The target is the S1-like domain of translation initiation factor 1A from Methanocorpusculum labreanum.

Target sequence: IRVKLPNKRIREQFAQAELMLGSNHIRVRCSDGVTRLGRIKGKIKKRVWIREGDILIVVPWDFQDDKCDIIYRYT

Starting antibody Fv, numbered sequentially along each chain: VH: QVQLVQSGAEVKKPGASVKVSCKASGYTFTSYDIHWVRQAPGQGLEWMGRIDGSDGEPKYAPRLQDRVTMTRDTSTSTVYMELSSLRSEDTAVYYCARLYNNGFDYWGQGTTVTVSS VL: DVVMTQSPLSLPVTLGQPASISCKSSQSLDSILLGLQINWFQQRPGQSPRRLIYEASTRDSGVPDRFSGSGSGTDFTLKISRVEAEDVGVYYCMQGGLSQSTFGQGTRLEIK

The two are predicted to dock like this:
Amino acid sequence: IRVKLPNKRIREQFAQAELMLGSNHIRVRCSDGVTRLGRIKGKIKKRVWIREGDILIVVPWDFQDDKCDIIYRYT
Amino acid sequence: QVQLVQSGAEVKKPGASVKVSCKASGYTFTSYDIHWVRQAPGQGLEWMGRIDGSDGEPKYAPRLQDRVTMTRDTSTSTVYMELSSLRSEDTAVYYCARLYNNGFDYWGQGTTVTVSS
Amino acid sequence: DVVMTQSPLSLPVTLGQPASISCKSSQSLDSILLGLQINWFQQRPGQSPRRLIYEASTRDSGVPDRFSGSGSGTDFTLKISRVEAEDVGVYYCMQGGLSQSTFGQGTRLEIK
């Protein structure tokens, strides 16, 4: 079984969902140790499917390092 | 610029307590954990504990957990470390440090605490 | 609970020569989620520590390329390809950083 992994070349990393904040926002703990405000992006925009503790792939923002985009959720 | 600025040197007697402050600037305070590390004279580095930047939950080294308390004030971007029941072996330089990439990318200047009778 | 053991504890080196410092952990430091959980720090006399390397081999910003890190599992190495006078100080390895962290004993590098 193959598992999607973060592509570090495009600044992807693992994160874990900590708190659902509403309006497509989730507080996430990223693997670099930073707690970020994550915005749900694209086809995973159904926040009902992300729960506390879920493992995610995120991309931190370039000029606002306390924020990231959530681009993938593991099942 | 990320900075961690610590309070000044302290001289204490055995049995007293000390509270060291660490004021953070240049980054989003609640996004990063602050860790405390001390160094006795001529000795290596000893991890003491950390405080979660987001929710303020502390975790302490087991050898110190009975005597150490870490708190924070998000309105002043300041972390505090209090060590009680001081002993001569607590004489050390105390550092705060910011966690990034599973280690400490910025360190405070250190606070010398001297415990003598 | 993880023990980090450095060797040597004292390292006299001639200027311009290479230096190598070993660090061994009592448990594997590999993590699928966190990567390699080892860091290297330099502490010059009278100064706060400064991070050199994270994730075993990634140099921190502003660290000269004469510093390199390698290793995996339980065995890690910091190398300085050509020691300069400014490299005098104590070098520490450390595991972890998210919750509980553990430092090695330190290696004092001196110019002989």

All structures and binding effects described here are predicted by computation, and none has been measured.

## Round 1: heavy S54T, light L34F

Heavy Ser54 in CDR-H2 hydrogen-bonds to target Arg27 and rests against target Thr35, while light Leu34 in CDR-L1 lies against target Ser31. Pairing S54T with L34F seems to leave predicted affinity intact, and the starting design remains the incumbent.

Heavy Thr54 touches target Arg27 but gives up the hydrogen bond and the Thr35 contact. Light Phe34 still meets target Ser31. Either both swaps are neutral or their effects cancel.

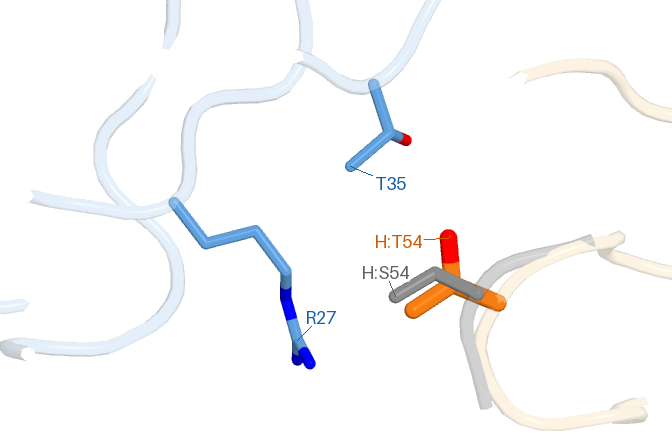
Heavy S54T beside target Arg27 and Thr35, with the old side chain in gray, the new one in orange and target residues in blue. These views use one predicted model apiece and draw its polar contacts as dashes; a bond that most other predictions lack is treated as absent in the text.

## Round 2: light L34F

Light Leu34, which contacts the target loop at Ser31, now changes alone. Introduced into this binder, L34F is a predicted improvement for binding, and the variant becomes the incumbent.

Phe34 keeps the same partner, while heavy Thr28 loses its hydrogen bond to target Asp66. The broad ring may cover the loop better than leucine does. By inference, S54T offsets this gain in round 1.

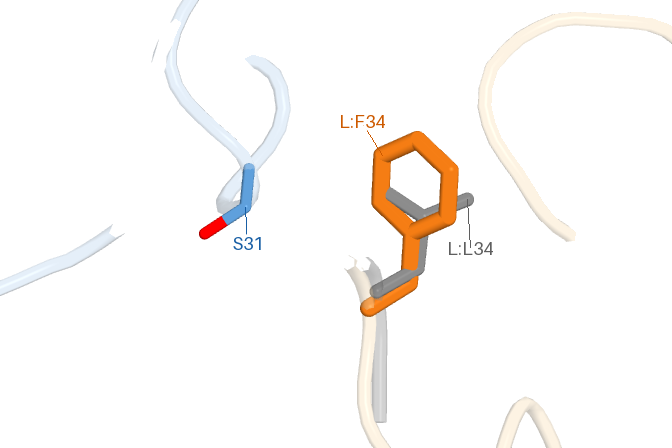
Light L34F beside target Ser31.

## Round 3: heavy S31W

Heavy Ser31 in CDR-H1 pairs backbone to backbone with target Thr35, makes a further hydrogen bond to that residue's main chain, and touches target Asp66. The computed affinity of the S31W variant, set against the incumbent, comes out far behind.

The variant has no reliable modelled placement, so its contacts cannot be read. Backbone pairing needs a close approach to the target strand, which probably leaves no room for an indole.

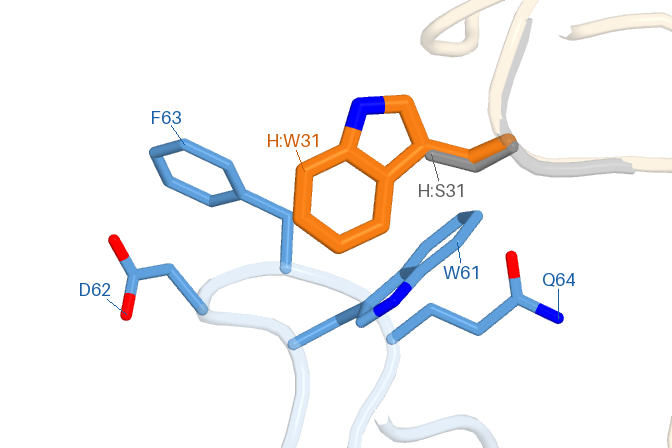
Heavy S31W with target Trp61, Asp62, Phe63 and Gln64, the old binder overlaid on the new pose.

## Round 4: heavy S54E, light L98Y

In the incumbent, heavy Ser54 rests on target Thr35, and light Leu98 in CDR-L3 grazes target Arg29 and Gly33. Together, S54E and L98Y seem to diminish predicted affinity sharply, and both are dropped.

How this variant sits on the target is uncertain. Both swaps add bulk and might crowd the interface, but neither can be blamed individually.

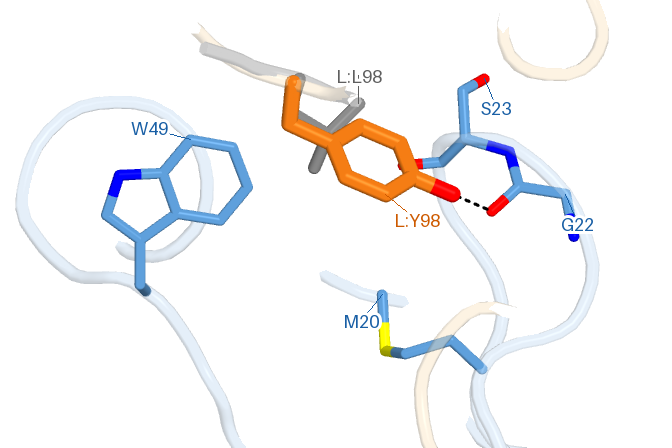
Light L98Y with target Met20, Gly22, Ser23 and Trp49, the old binder overlaid on the new pose.

## Round 5: heavy Y100R

Heavy Tyr100 in CDR-H3 lies across target Asp32 and Val34. Introduced into this binder, Y100R is a neutral change for modelled binding, so the tyrosine stays.

Arg100 retains the Val34 contact and forms a salt bridge with target Asp65, but it also approaches the positive target Arg36. Heavy Asn102 gains hydrogen bonds to the target backbone at Ser31 and Asp32, heavy Thr28 regains its bond to target Asp66, and heavy Ser54 leaves target Thr35. Charge repulsion and lost packing plausibly balance the new polar contacts.

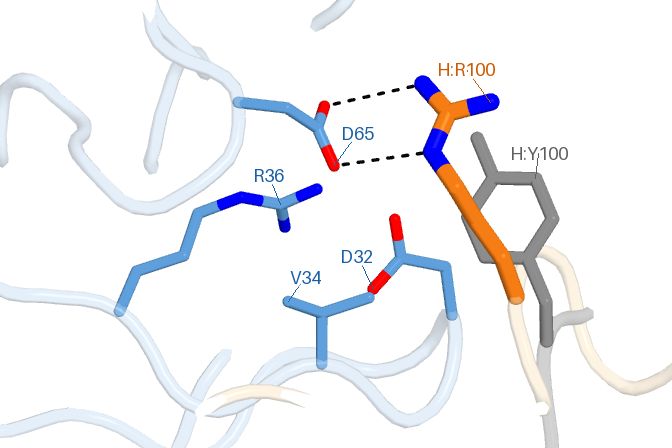
Heavy Y100R among target Asp32, Val34, Arg36 and Asp65.

## Round 6: heavy S54T, heavy Y100A

Heavy Ser54 touches target Thr35, and heavy Tyr100 covers target Asp32 and Val34. The predicted affinity of the variant with S54T and Y100A falls well short of the incumbent's, and neither swap is kept.

No dependable pose emerges. Alanine cannot reach as far as tyrosine or arginine, so lost contact with Val34 is a likely cost, though S54T may contribute too.

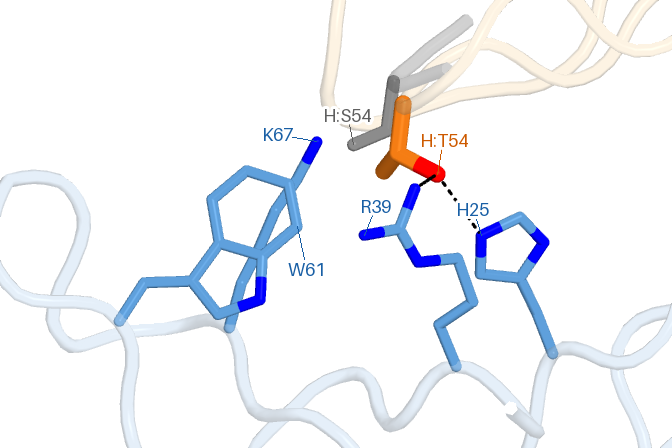
Heavy S54T with target His25, Arg39, Trp61 and Lys67, the old binder overlaid on the new pose.

## Round 7: heavy L99T, light L33M

Heavy Leu99 in CDR-H3 brushes target Arg29 and Gly33, and light Leu33 in CDR-L1 sits against target Phe14. Combining L99T with L33M seems to reduce computed affinity greatly, and the incumbent stands.

The modelled complex is too uncertain to explain why. A smaller, polar threonine may support CDR-H3 less well, or flexible methionine may settle less well on Phe14.

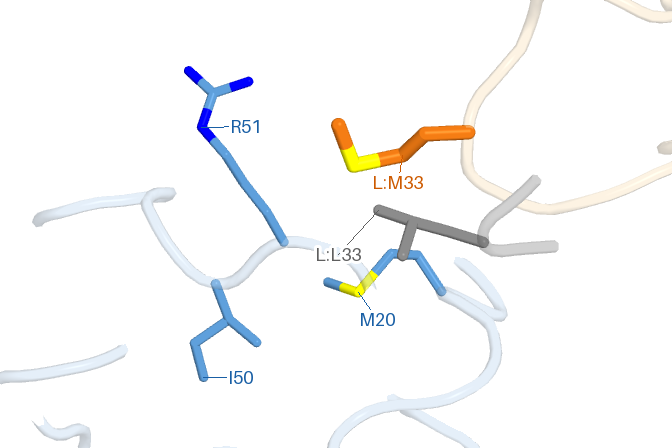
Light L33M with target Met20, Ile50 and Arg51, the old binder overlaid on the new pose.

## Round 8: heavy L99Y, light L33I

The same leucines change again: heavy Leu99, at the edge of target Arg29 and Gly33, and light Leu33, on target Phe14. Introduced together, L99Y and L33I are an expected improvement for binding, and both enter the incumbent.

Heavy Tyr99 now presses against target Gly33, and light Ile33 keeps the Phe14 contact. Glycine leaves its backbone accessible to a flat ring, which could explain the gain, although this round does not separate the swaps.

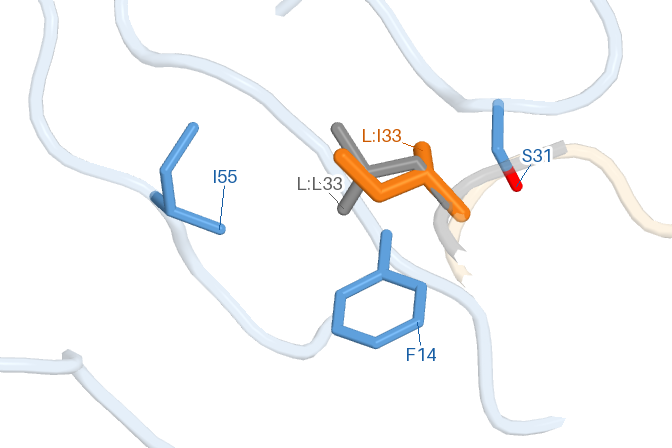
Light L33I beside target Phe14, Ser31 and Ile55.

## Round 9: heavy Y100R, light I38L

Heavy Tyr100 contacts target Asp32 and Val34, whereas light Ile38 in CDR-L1 has no lasting contact with the target. With Y100R and I38L, modelled affinity comes out about even with the incumbent, which is retained.

Heavy Arg100 forms salt bridges with target Asp32 and Asp65 and touches Val34, again close to target Arg36. Light Leu38 stays off the target, and light Ile32 loses contact with target Phe14. The cost of burying a charge near Arg36 may absorb what the bridges offer.

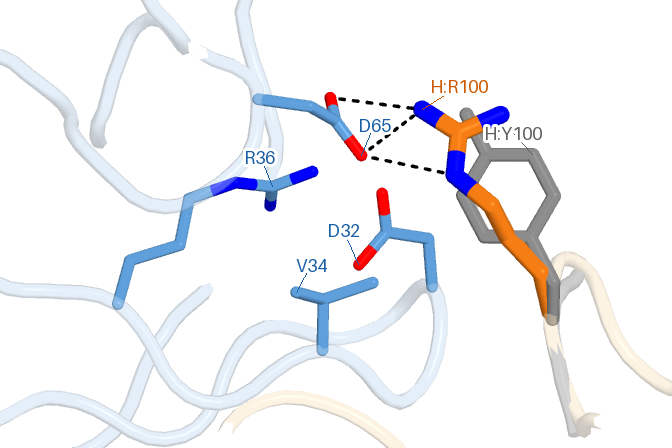
Heavy Y100R with target Asp32, Val34, Arg36 and Asp65.

## Round 10: heavy S31N, heavy Y100W

Heavy Ser31 bonds to the backbone of target Thr35, and heavy Tyr100 rests on target Asp32 and Val34. S31N and Y100W together seem to weaken predicted affinity severely, and both are set aside.

The binder cannot be placed with confidence. A tight fit around heavy Ser31 would agree with round 3, but the larger ring of heavy Trp100 could also be responsible.

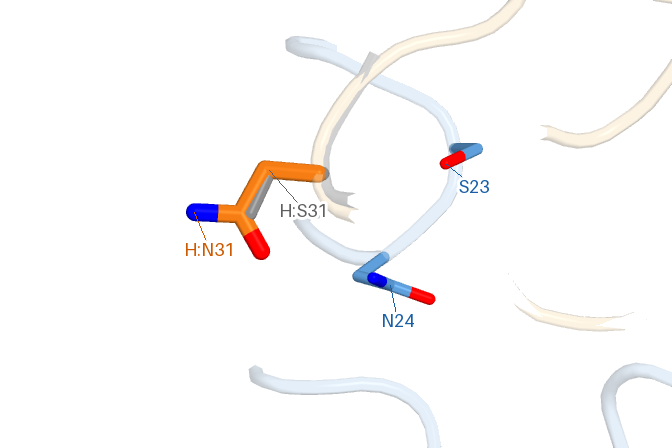
Heavy S31N with target Ser23 and Asn24, the old binder overlaid on the new pose.

## Round 11: heavy Y99Q, light I32M

Heavy Tyr99 lies on target Gly33, and light Ile32 in CDR-L1 meets target Phe14. Introduced into this binder, Y99Q and I32M are a large setback for computed binding, and the incumbent holds.

Heavy Gln99 only skims target Arg29 and Gly33, and heavy Tyr32 loses its hydrogen bond to target Asp65. Light Met32 reaches target Leu5 as well as Phe14, and light Ile33 picks up target Ile55. Since the light chain gains contacts, the missing tyrosine ring is the likelier cause, though it is not tested alone.

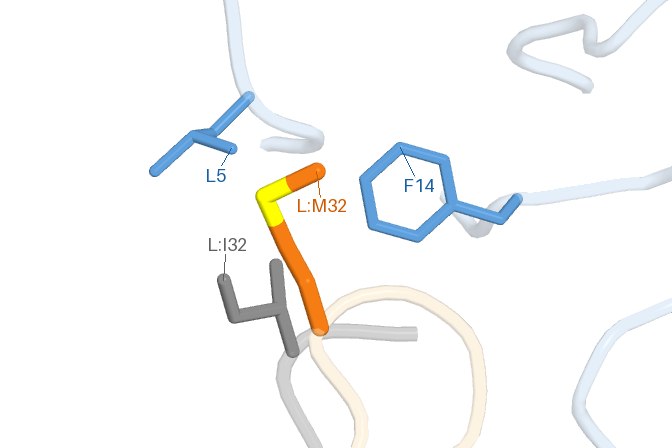
Light I32M beside target Leu5 and Phe14.

## Round 12: heavy E57T, light L98N

Neither heavy Glu57 in CDR-H2 nor light Leu98 touches the target consistently in the incumbent. The predicted affinity of the variant with E57T and L98N comes out slightly ahead, and both swaps carry forward.

Heavy Thr57 remains out of steady contact, and light Asn98 just reaches target Arg29. These contacts do not explain the small gain.

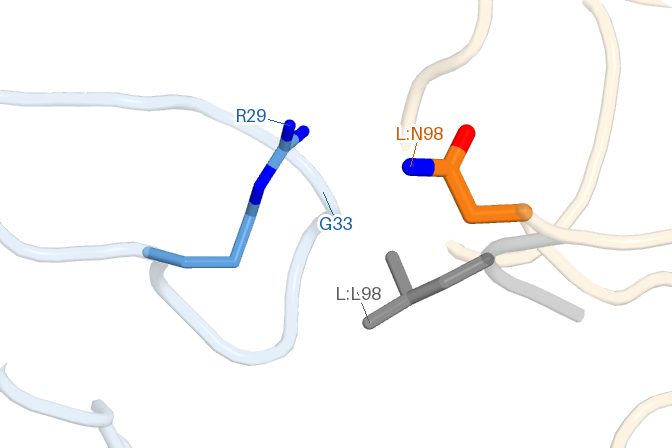
Light L98N beside target Arg29 and Gly33.

## Round 13: heavy Y100R, light F34Y

Heavy Tyr100 sits over target Asp32 and Val34, and light Phe34 over target Ser31. Y100R with F34Y seems to leave expected affinity essentially unchanged, so neither is adopted.

Heavy Arg100 again pairs with target Asp32 and Asp65, touching Val34 and nearing Arg36. Light Tyr34 keeps the Ser31 contact, suggesting that either ring fits. Heavy Thr28 gains a hydrogen bond to target Asp66 as heavy Ser54 loses one to target Arg27, possibly an even trade.

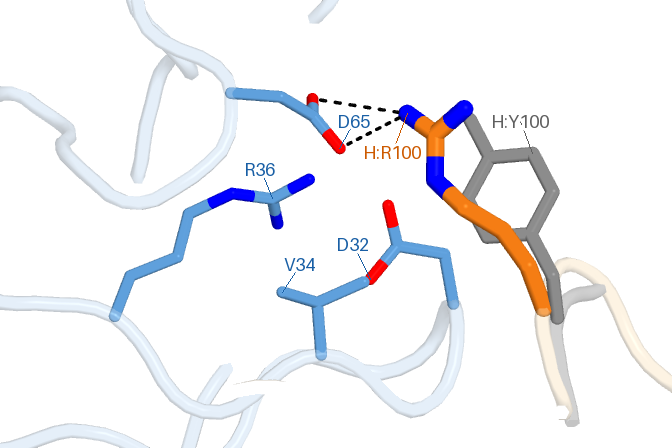
Heavy Y100R near target Asp32, Val34, Arg36 and Asp65.

## Round 14: light I33N

Light Ile33 makes a hydrophobic contact with target Phe14. Introduced alone, I33N is a major setback for predicted binding, and isoleucine stays.

Light Asn33 hardly reaches Phe14, and neighbouring light Ile32 loses it. Light Phe34 picks up that ring and heavy Thr28 bonds to target Asp66, without making up the difference. A polar amide probably gives up favourable hydration here for little return from the aromatic surface.

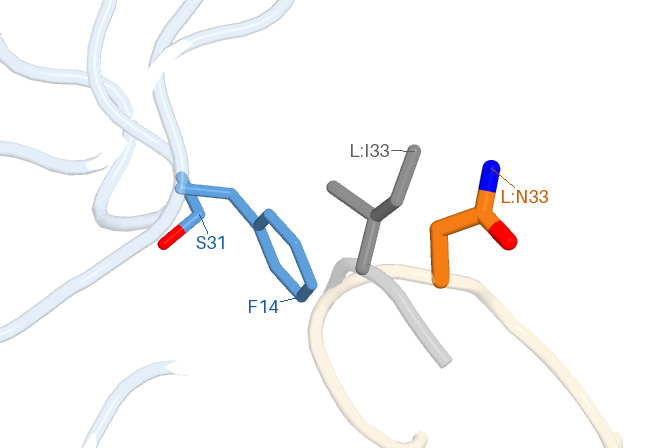
Light I33N beside target Phe14 and Ser31.

## Round 15: light I33L

Light Ile33, on target Phe14, returns to the starting leucine. The computed affinity of the I33L variant, set against the incumbent, comes out about even, and the incumbent is unchanged.

Leu33 holds the Phe14 contact, while heavy Thr28 gains a hydrogen bond to target Asp66 and heavy Ser54 loses its bond to target Arg27. Either branched hydrophobe appears to serve, which points to heavy L99Y as the main source of the gain in round 8.

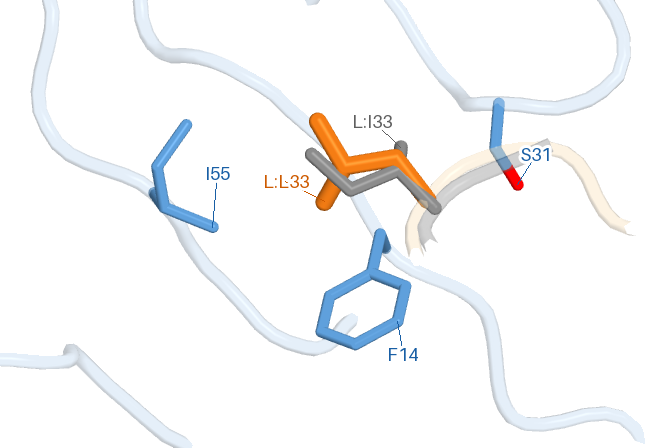
Light I33L beside target Phe14, Ser31 and Ile55.

## The resulting design

The best design is the round 12 variant, carrying heavy E57T and L99Y with light L33I, L34F and L98N. It is predicted to bind far better than the start, and its interface is modelled with confidence.

Final sequence: VH: QVQLVQSGAEVKKPGASVKVSCKASGYTFTSYDIHWVRQAPGQGLEWMGRIDGSDGTPKYAPRLQDRVTMTRDTSTSTVYMELSSLRSEDTAVYYCARYYNNGFDYWGQGTTVTVSS VL: DVVMTQSPLSLPVTLGQPASISCKSSQSLDSIIFGLQINWFQQRPGQSPRRLIYEASTRDSGVPDRFSGSGSGTDFTLKISRVEAEDVGVYYCMQGGNSQSTFGQGTRLEIK

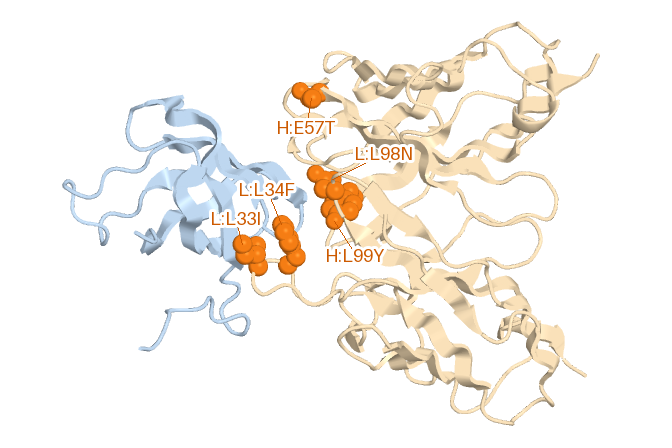
The whole final complex, with the target in pale blue, the binder in pale orange and side chains that differ from the start as orange spheres.

## What this target wants

The predictions favor a close polar fit along the target from Arg27 to Thr35. Heavy Ser31 and Asn101 pair with the backbone of target Thr35 and Asp32, respectively. Acidic heavy Asp33 and Asp52 form salt bridges with target Arg29, and small heavy Ser54 hydrogen-bonds to target Arg27. Around this core, heavy Thr28 and Tyr32 meet the target loop at Asp65, and light Glu55 pairs with target Lys8. Of these, only the serines are varied, so the other roles rest on modelled contacts alone.

The predictions also favor aromatic rings at heavy 99 and light 34, over target Gly33 and Ser31, and branched hydrophobes at light 32 and 33 against target Phe14. Heavy 100 accepts tyrosine or arginine, both of which reach target Val34, but arginine's salt bridges bring no net predicted gain.

The clearest things to avoid are a bulky residue at heavy 31 and a polar one at light 33. Threonine or glutamate at heavy 54, threonine or glutamine at heavy 99, and alanine or tryptophan at heavy 100 also look unfavourable, though that evidence comes only from paired swaps.